# A nanobody against antibiotic biosynthesis monooxygenase

The target is an antibiotic biosynthesis monooxygenase from Desulfovibrionaceae, possibly a single domain of it.

Target sequence: MNHYKIRYIWGPQGRLSATAQEIVEAATLDEALACKSSWPVERSFHGDCAWAKNPGTSLYYVEAWEAVAC

Starting nanobody: QVQLVESGGGLVQAGGSLRLSCAASESISSFEAMGWFRQAPGPEREFVATIEIDSGTTYYRNSVKGRFTISRDNAKNTVYLQMNNMKPEDTAVYYCAAAKPDYDDPYMVFGYWGQGTQVTVSS

A model of the two together, with the target as the first chain:
């Protein structure tokens, strides 16, 4: 089991807002995000961050869950 | 000690209206933004509407845009959510929240939260 920092993110591109981070235990970033939403997951190039992004948002507006490896 | 206290929740029929209030224990001009969030039966709290305190700029979740209006009254240290044409899917506990500047974080972090007020929309 690993620890991940998770927070909810929303807002217009260039001025995003977030909740405070919480720590969750999960085997992977994907599993950590799955307890928050069923939204499609995107990963960073190095695989240490991922986002479950609401597909119903526009190009200029974000709603997502962010997970970062501890 | 920042305190945020919501009021105005209750039961309303579909198509009806409610107005929520959030009273802050300090001047809301000390906040960068305030807003409303909701948690329905289900896993997670979601964004509803926010207002940037200095500029008055507002942002809305798409599903409430055109039906809900966020506003502020700096003299009363209060933020409002006017909810019109309400739908059963708006049923949730509504939370007021606020953000102060955090220069060490790339996001505007909402770190202050009220206890919530129940809103129920019956068909």
């Amino acid at each position: 089991m690993n620890h991940y920092k998770i927070r909810y993110i929303w807002g217009p591109q260039g001025r995003l807002s977030a909740t405070a981070q919480e720590i969750v235990e999960a085997a992977t970033l994907d599993e950590a995000l799955a307890c928050k939403s069923s939204w499609p997951v995107e990963r960073s190039f190095h695989g240490d961050c991922a986002w479950a992004k609401n597909p119903g948002t526009s190009l200029y507006y974000v709603e997502a869950w962010e997970a970062v490896a501890c | 000690q920042v305190q945020l206290v919501e009021s105005g929740g209750g039961l309303v029929q579909a198509g009806g209206s409610l107005r929520l209030s959030c009273a802050a224990s300090e001047s809301i001009s000390s906040f960068e933004a305030m807003g409303w969030f909701r948690q329905a039966p289900g896993p997670e709290r979601e964004f509803v509407a926010t207002i940037e305190i200095d500029s008055g700029t507002t942002y809305y979740r798409n599903s409430v845009k055109g039906r809900f209006t966020i506003s502020r009254d700096n003299a009363k240290n209060t933020v409002y959510l006017q909810m019109n044409n309400m739908k059963p899917e708006d049923t949730a506990v509504y939370y007021c929240a606020a953000a102060k500047p955090d220069y060490d974080d790339p996001y505007m972090v909402f770190g202050y939260w009220g206890q919530g007020t129940q809103v129920t929309v019956s068909s």

Residues are numbered sequentially along each chain, without an antibody scheme. All structures and outcomes are computed, and none has been checked by experiment.

The starting design lays CDR3 along the target's Leu16–Ala18 loop, where the binder's Met108 and Phe110 form backbone hydrogen bonds. Its Tyr107 reaches across to the target's Arg7, Ile9 and Glu66, while Phe37, Phe47 and Phe110 gather around the target's Trp10. The binder's Glu32 and Glu52 form salt bridges with the target's Arg15, Glu44 with Lys36, Arg61 with Glu63, and Asp105 with Arg7.

Each mutant is built on and compared with the template, the best design up to that point.

## CDR3 and its CDR2 neighbours

Asparagine in place of Gly111 is predicted to be neutral. The CDR3 glycine has no stable contact, and the new amide only grazes the target's Ala20. The binder's Arg61 loses a hydrogen bond to the target's Tyr8. The starting design remains the template.

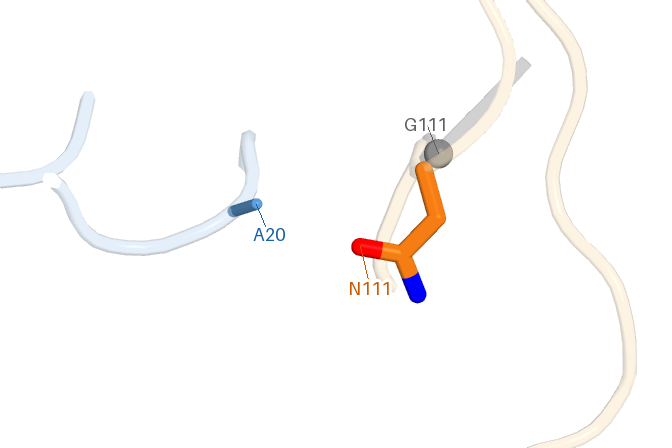
Asparagine (orange) in place of Gly111 (gray), near the target's Ala20 (blue). In every panel, a dashed line is a polar contact in that particular model; only those that persist from model to model count as bonds in the text.

With aspartate in place of Tyr59 and lysine in place of Tyr107, predicted affinity is lower. In CDR2, Asp59 hydrogen-bonds to the target's Tyr61 but leaves Pro12. Lys107 gives up the hydrogen bond to the target's Glu66 and brings a positive charge near Arg7, so repulsion may contribute. Neither change is kept.

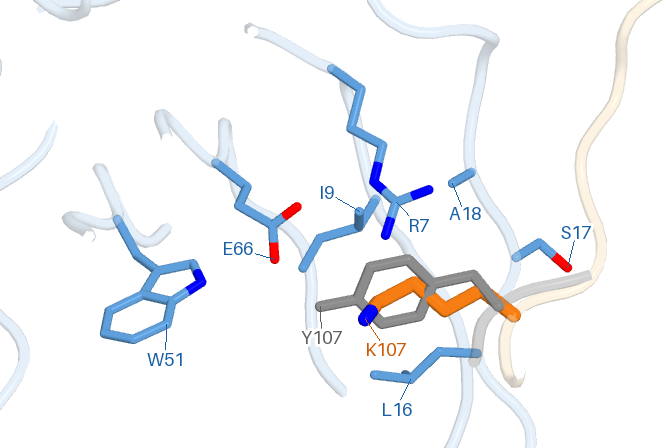
Lysine in place of Tyr107, with the target's Arg7, Ile9 and Glu66.

Histidine in place of Tyr107, together with tyrosine in place of Phe110, is predicted to be strongly deleterious. No reliable binding mode emerges, leaving no new contacts to examine. The pair shrinks one interface ring and adds a hydroxyl to the other, and their effects cannot be separated.

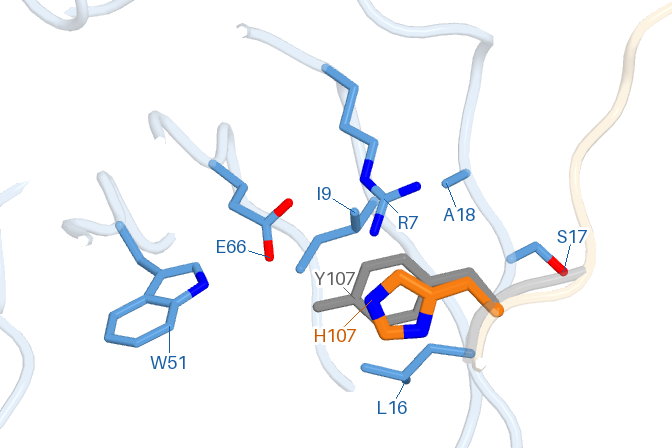
Histidine in place of Tyr107, with the target's Arg7, Ile9 and Glu66.

Proline in place of Met108 lowers predicted affinity sharply, and the binder's placement becomes uncertain. The methionine's backbone pairs with the target's Leu16 and Ala18. Proline has no amide hydrogen to donate and restricts the backbone, which probably disrupts that pairing.

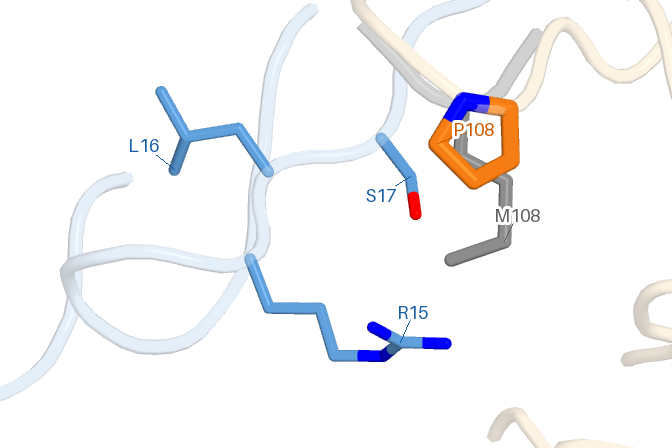
Proline in place of Met108, beside the target's Arg15, Leu16 and Ser17.

The mutant with serine in place of Thr50 and methionine in place of Phe110 is far inferior by the score. Ser50 loses threonine's faint contact with the target's Trp10. Met110 still meets Trp10 and bonds to the Ala18 backbone, but no longer covers Ser17. The binder's Phe47 and Arg61 also lose their hydrogen bonds to the target's Tyr8.

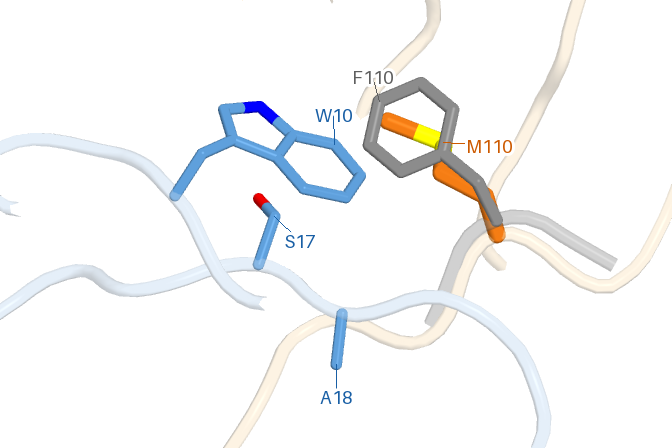
Methionine in place of Phe110, with the target's Trp10, Ser17 and Ala18.

For leucine in place of Phe110 alone, predicted affinity is much lower, and the complex cannot be modelled with confidence. Leucine is hydrophobic too, so the flat ring's fit against the target's Trp10 and Ser17 seems to matter beyond hydrophobicity.

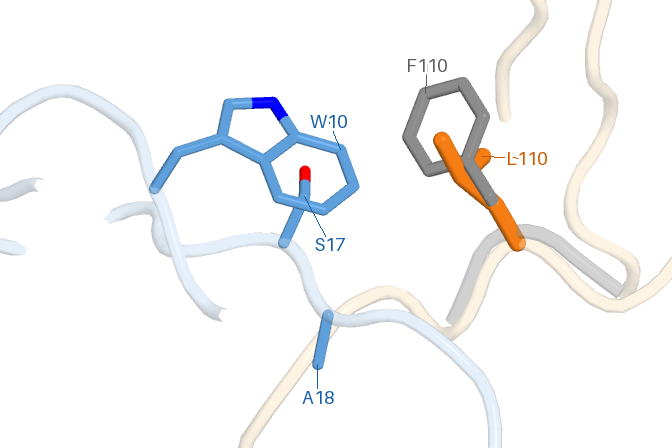
Leucine in place of Phe110, with the target's Trp10, Ser17 and Ala18.

## CDR2 and CDR3 around the target's Arg15 loop

Predicted affinity increases with isoleucine in place of Glu52 and valine in place of Met108. Ile52 gives up the salt bridge to the target's Arg15 and finds no lasting partner. Val108 preserves the backbone pairing and adds packing against Arg15, perhaps helped by valine's preference for extended backbones. New hydrogen bonds join the binder's Thr50 to the target's Trp10, and Tyr59 to Ser17. Neither change can be credited alone, and both enter the template.

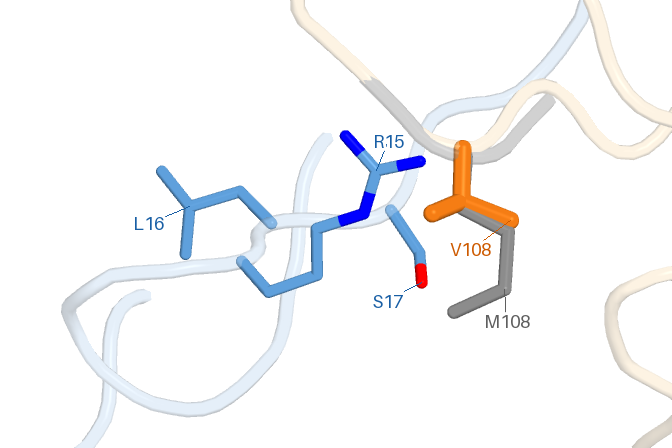
Valine in place of Met108, beside the target's Arg15, Leu16 and Ser17.

Phenylalanine in place of Tyr59 with isoleucine in place of Tyr107 is predicted to be highly deleterious. Phe59 cannot hydrogen-bond to the target's Ser17 and also leaves Gly11. Ile107 rests on the target's loop but falls short of Arg7, Ile9 and Glu66. The salt bridges from the binder's Glu44 and Asp105 disappear as well.

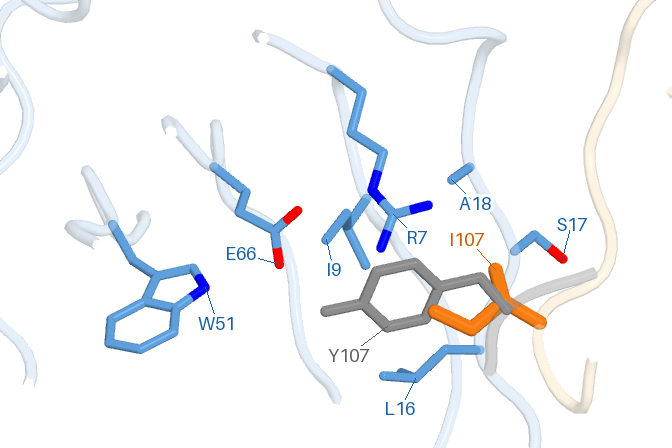
Isoleucine in place of Tyr107, with the target's Arg7, Ile9, Leu16 and Glu66.

Threonine in place of Ser55 leaves predicted affinity essentially unchanged. Neither residue at this CDR2 position holds a contact with the target, so the added methyl has little to act on. Serine stays.

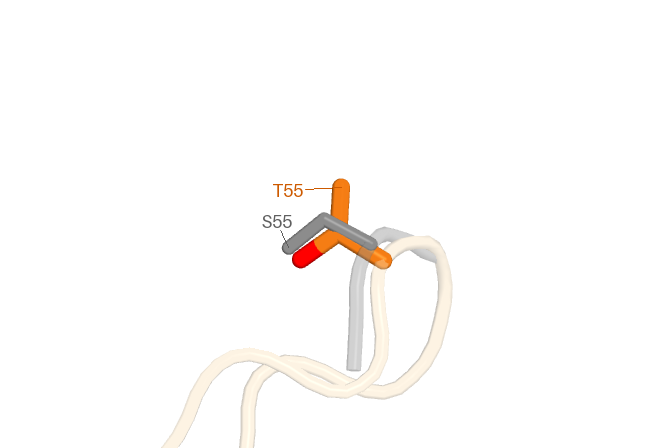
Threonine in place of Ser55, with no target residue close enough to draw.

The mutant carrying tyrosine in place of Ile52 and asparagine in place of Gly111 is superior by the score. Unlike isoleucine, Tyr52 packs against the target's Arg15 and hydrogen-bonds to its backbone, although the binder's Val108 loses Arg15 and Tyr59 loses its bond to Ser17. Asn111 merely brushes the target's Ala20 and was predicted to be neutral on the earlier template, making tyrosine the likelier cause. Both changes are carried forward.

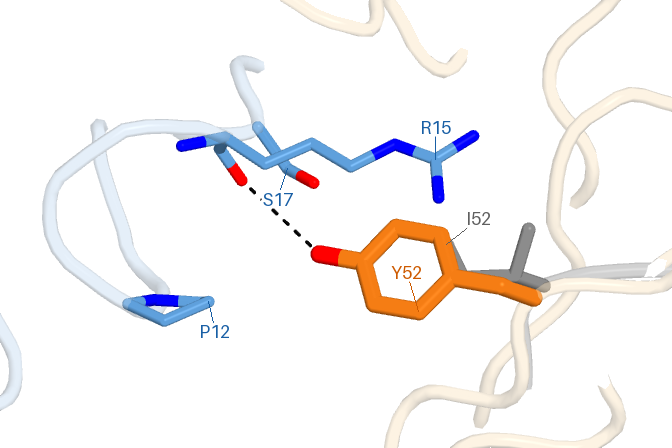
Tyrosine in place of Ile52, with the target's Pro12, Arg15 and Ser17.

Serine in place of Val109 is predicted to be neutral. Both side chains only skim the target near Arg7 and Ala18. The binder's Tyr59 gains hydrogen bonds to the target's backbone at Gly11 and Val62, without a net benefit, and valine is retained.

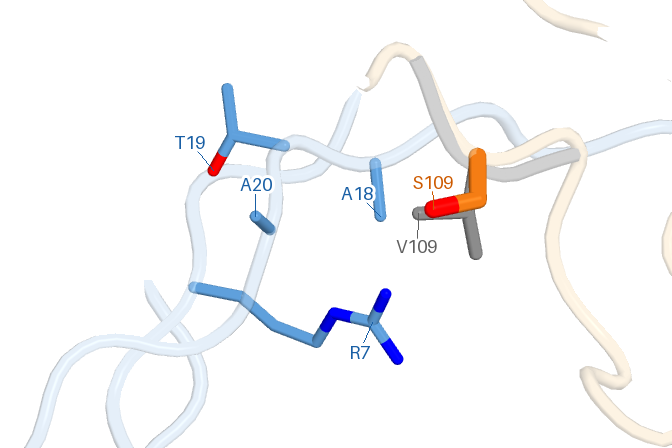
Serine in place of Val109, near the target's Arg7, Ala18, Thr19 and Ala20.

Predicted affinity decreases with isoleucine in place of Tyr59 and leucine in place of Phe110. Ile59 keeps the target's Pro12 and Tyr61 but loses Gly11, while Leu110 keeps Trp10 but loses Ser17. The binder's Phe47 also drops its backbone bond to the target's Tyr8. The contacts do not explain why this pair fares less badly than Leu110 alone did on the starting template.

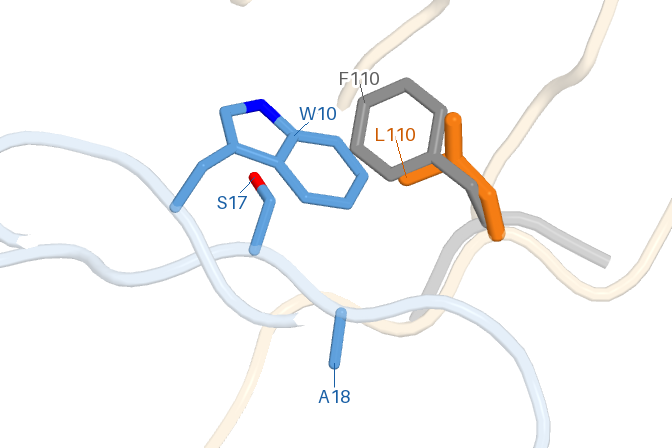
Leucine in place of Phe110, against the target's Trp10, Ser17 and Ala18.

Valine in place of Tyr52 is inferior by the score. It hardly reaches the target's Arg15 and cannot supply tyrosine's hydrogen bond, and the binder's Thr50 loses its bond to the target's Trp10. This single change supports a real contribution from Tyr52, which stays.

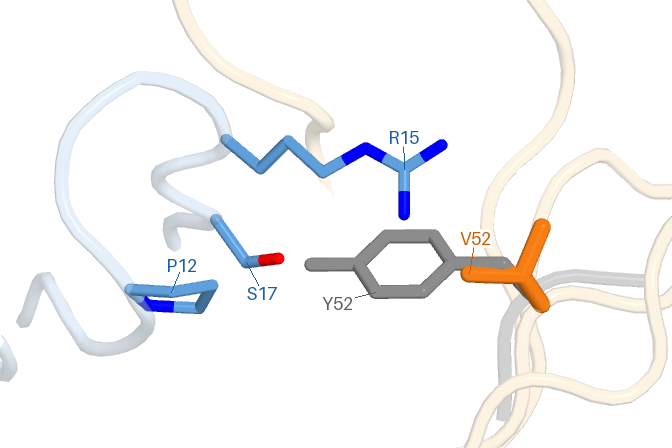
Valine in place of Tyr52, with the target's Pro12, Arg15 and Ser17.

## The CDR3 aromatics and the CDR2 edge

With glycine in place of both Phe110 and Asn111, predicted affinity decreases steeply and no dependable pose is found. Glycine at 111 was tolerated earlier, so the likely cause is removal of the ring against the target's Trp10, possibly compounded by a floppier loop.

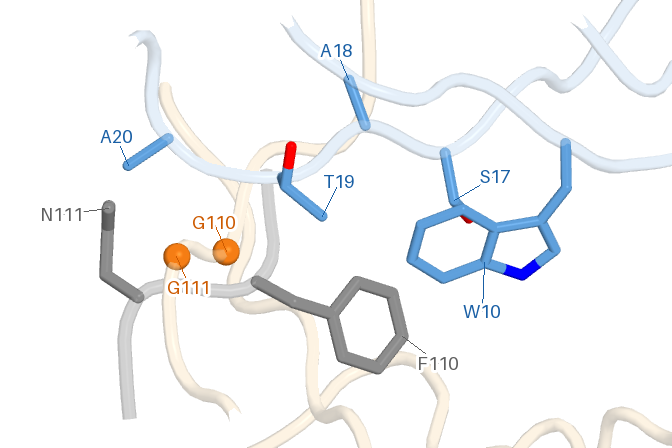
Glycine in place of Phe110 and Asn111, with the target's Trp10, Ser17, Ala18 and Ala20.

Serine in place of Tyr107 is predicted to be severely deleterious. Tyrosine spans the target's Arg7, Ile9 and Leu16–Ala18 and hydrogen-bonds to Glu66, whereas serine makes only glancing contacts. The binder's Glu44 also loses its salt bridge. A hydroxyl apparently achieves little here without the ring that fills the site and positions it.

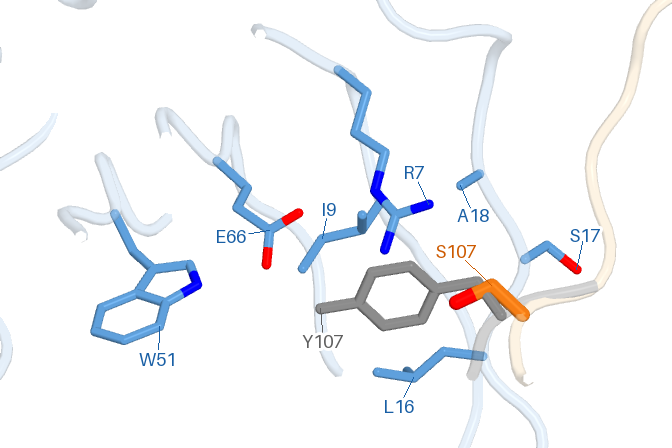
Serine in place of Tyr107, with the target's Arg7, Ile9, Leu16 and Glu66.

Methionine in place of Tyr59 gives higher predicted affinity. It touches the same target residues as tyrosine, Gly11, Pro12 and Tyr61. The difference appears nearby, where the binder's framework Asn62 now packs against the target's Tyr60 and forms a backbone hydrogen bond with Tyr61. The slimmer, flexible side chain may let this edge settle closer. Met59 joins the template.

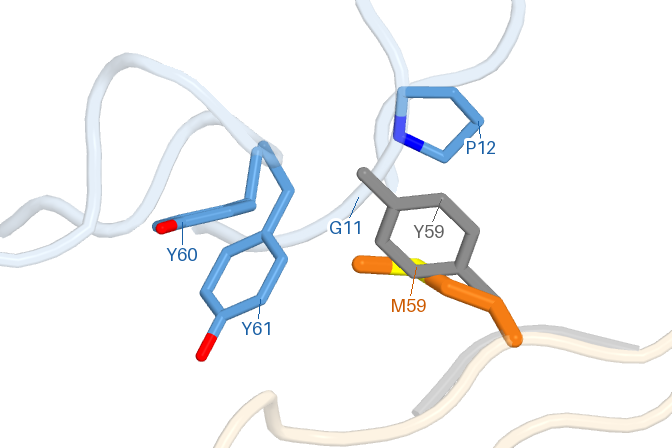
Methionine in place of Tyr59, with the target's Gly11, Pro12, Tyr60 and Tyr61.

Phenylalanine in place of Tyr107 combined with tryptophan in place of Phe110 is greatly inferior by the score. Phe107 loses the target's Glu66 and Ser17. Trp110 keeps the old contacts and adds a hydrogen bond to Ser17, yet the binder's Phe47 loses its bond to the target's Tyr8 and its packing on Tyr61. The missing hydroxyl, the bulkier ring or both may be responsible.

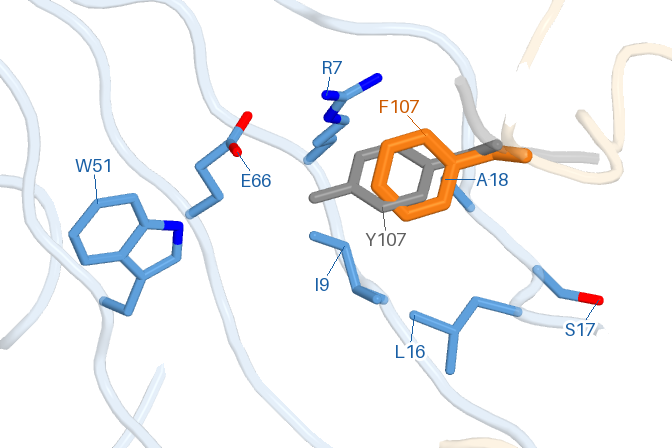
Phenylalanine in place of Tyr107, with the target's Arg7, Ile9 and Glu66.

For isoleucine in place of Phe110 with aspartate in place of Asn111, predicted affinity is far lower. Ile110 holds the target's Trp10 and Ala18 but not Ser17, and Asp111 makes no persistent contact. The binder's Phe47 again loses the same two interactions. The pattern resembles other aliphatic replacements at 110, though the added charge may contribute. Both changes are dropped.

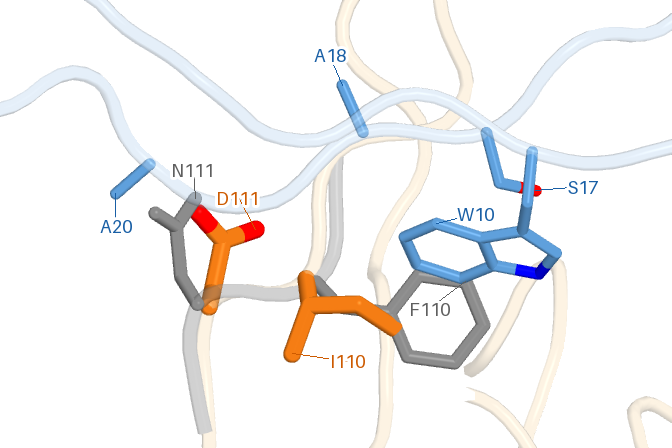
Isoleucine in place of Phe110 and aspartate in place of Asn111, with the target's Trp10, Ser17, Ala18 and Ala20.

## The whole interface

The best design overall carries Tyr52, Met59, Val108 and Asn111. Its predicted affinity is much higher than that of the starting design, and its interface is modelled with confidence.

Final sequence: QVQLVESGGGLVQAGGSLRLSCAASESISSFEAMGWFRQAPGPEREFVATIYIDSGTTMYRNSVKGRFTISRDNAKNTVYLQMNNMKPEDTAVYYCAAAKPDYDDPYVVFNYWGQGTQVTVSS

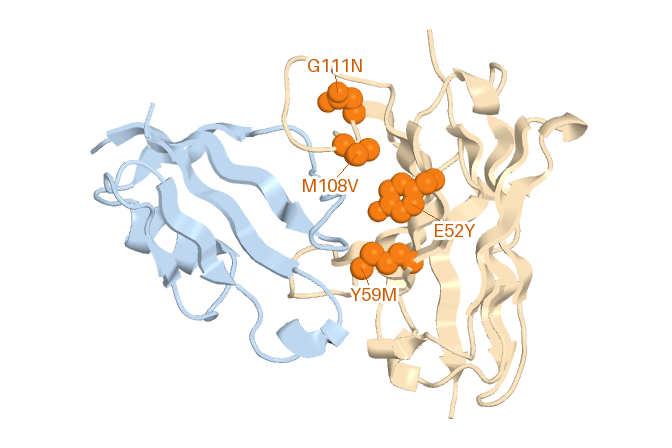
The final complex, with the target pale blue, the binder pale orange and the side chains that differ from the start as orange spheres.

The predictions favor a binder anchored by two CDR3 rings: tyrosine at 107, reaching from the target's loop to Arg7, Ile9 and Glu66, and phenylalanine at 110, against Trp10 and Ser17. Every mutant altering either has lower predicted affinity, even with another aromatic, although only Ser107 and Leu110 are tested alone. Between them, position 108 needs a backbone able to pair with the target's Leu16 and Ala18, which suits valine or methionine and argues against proline.

In CDR2, the predictions favor tyrosine over small branched residues at 52, beside the target's Arg15, and methionine at 59, over Gly11, Pro12 and Tyr61. The framework packing around the target's Tyr8 and Trp10 and the surrounding salt bridges persist in the best design, though they are not probed directly. Binder positions 55, 109 and 111 accept the modest polar changes tried singly, with no predicted gain. The main things to avoid are shrinking or reshaping the two anchor rings and interrupting the backbone pairing between them.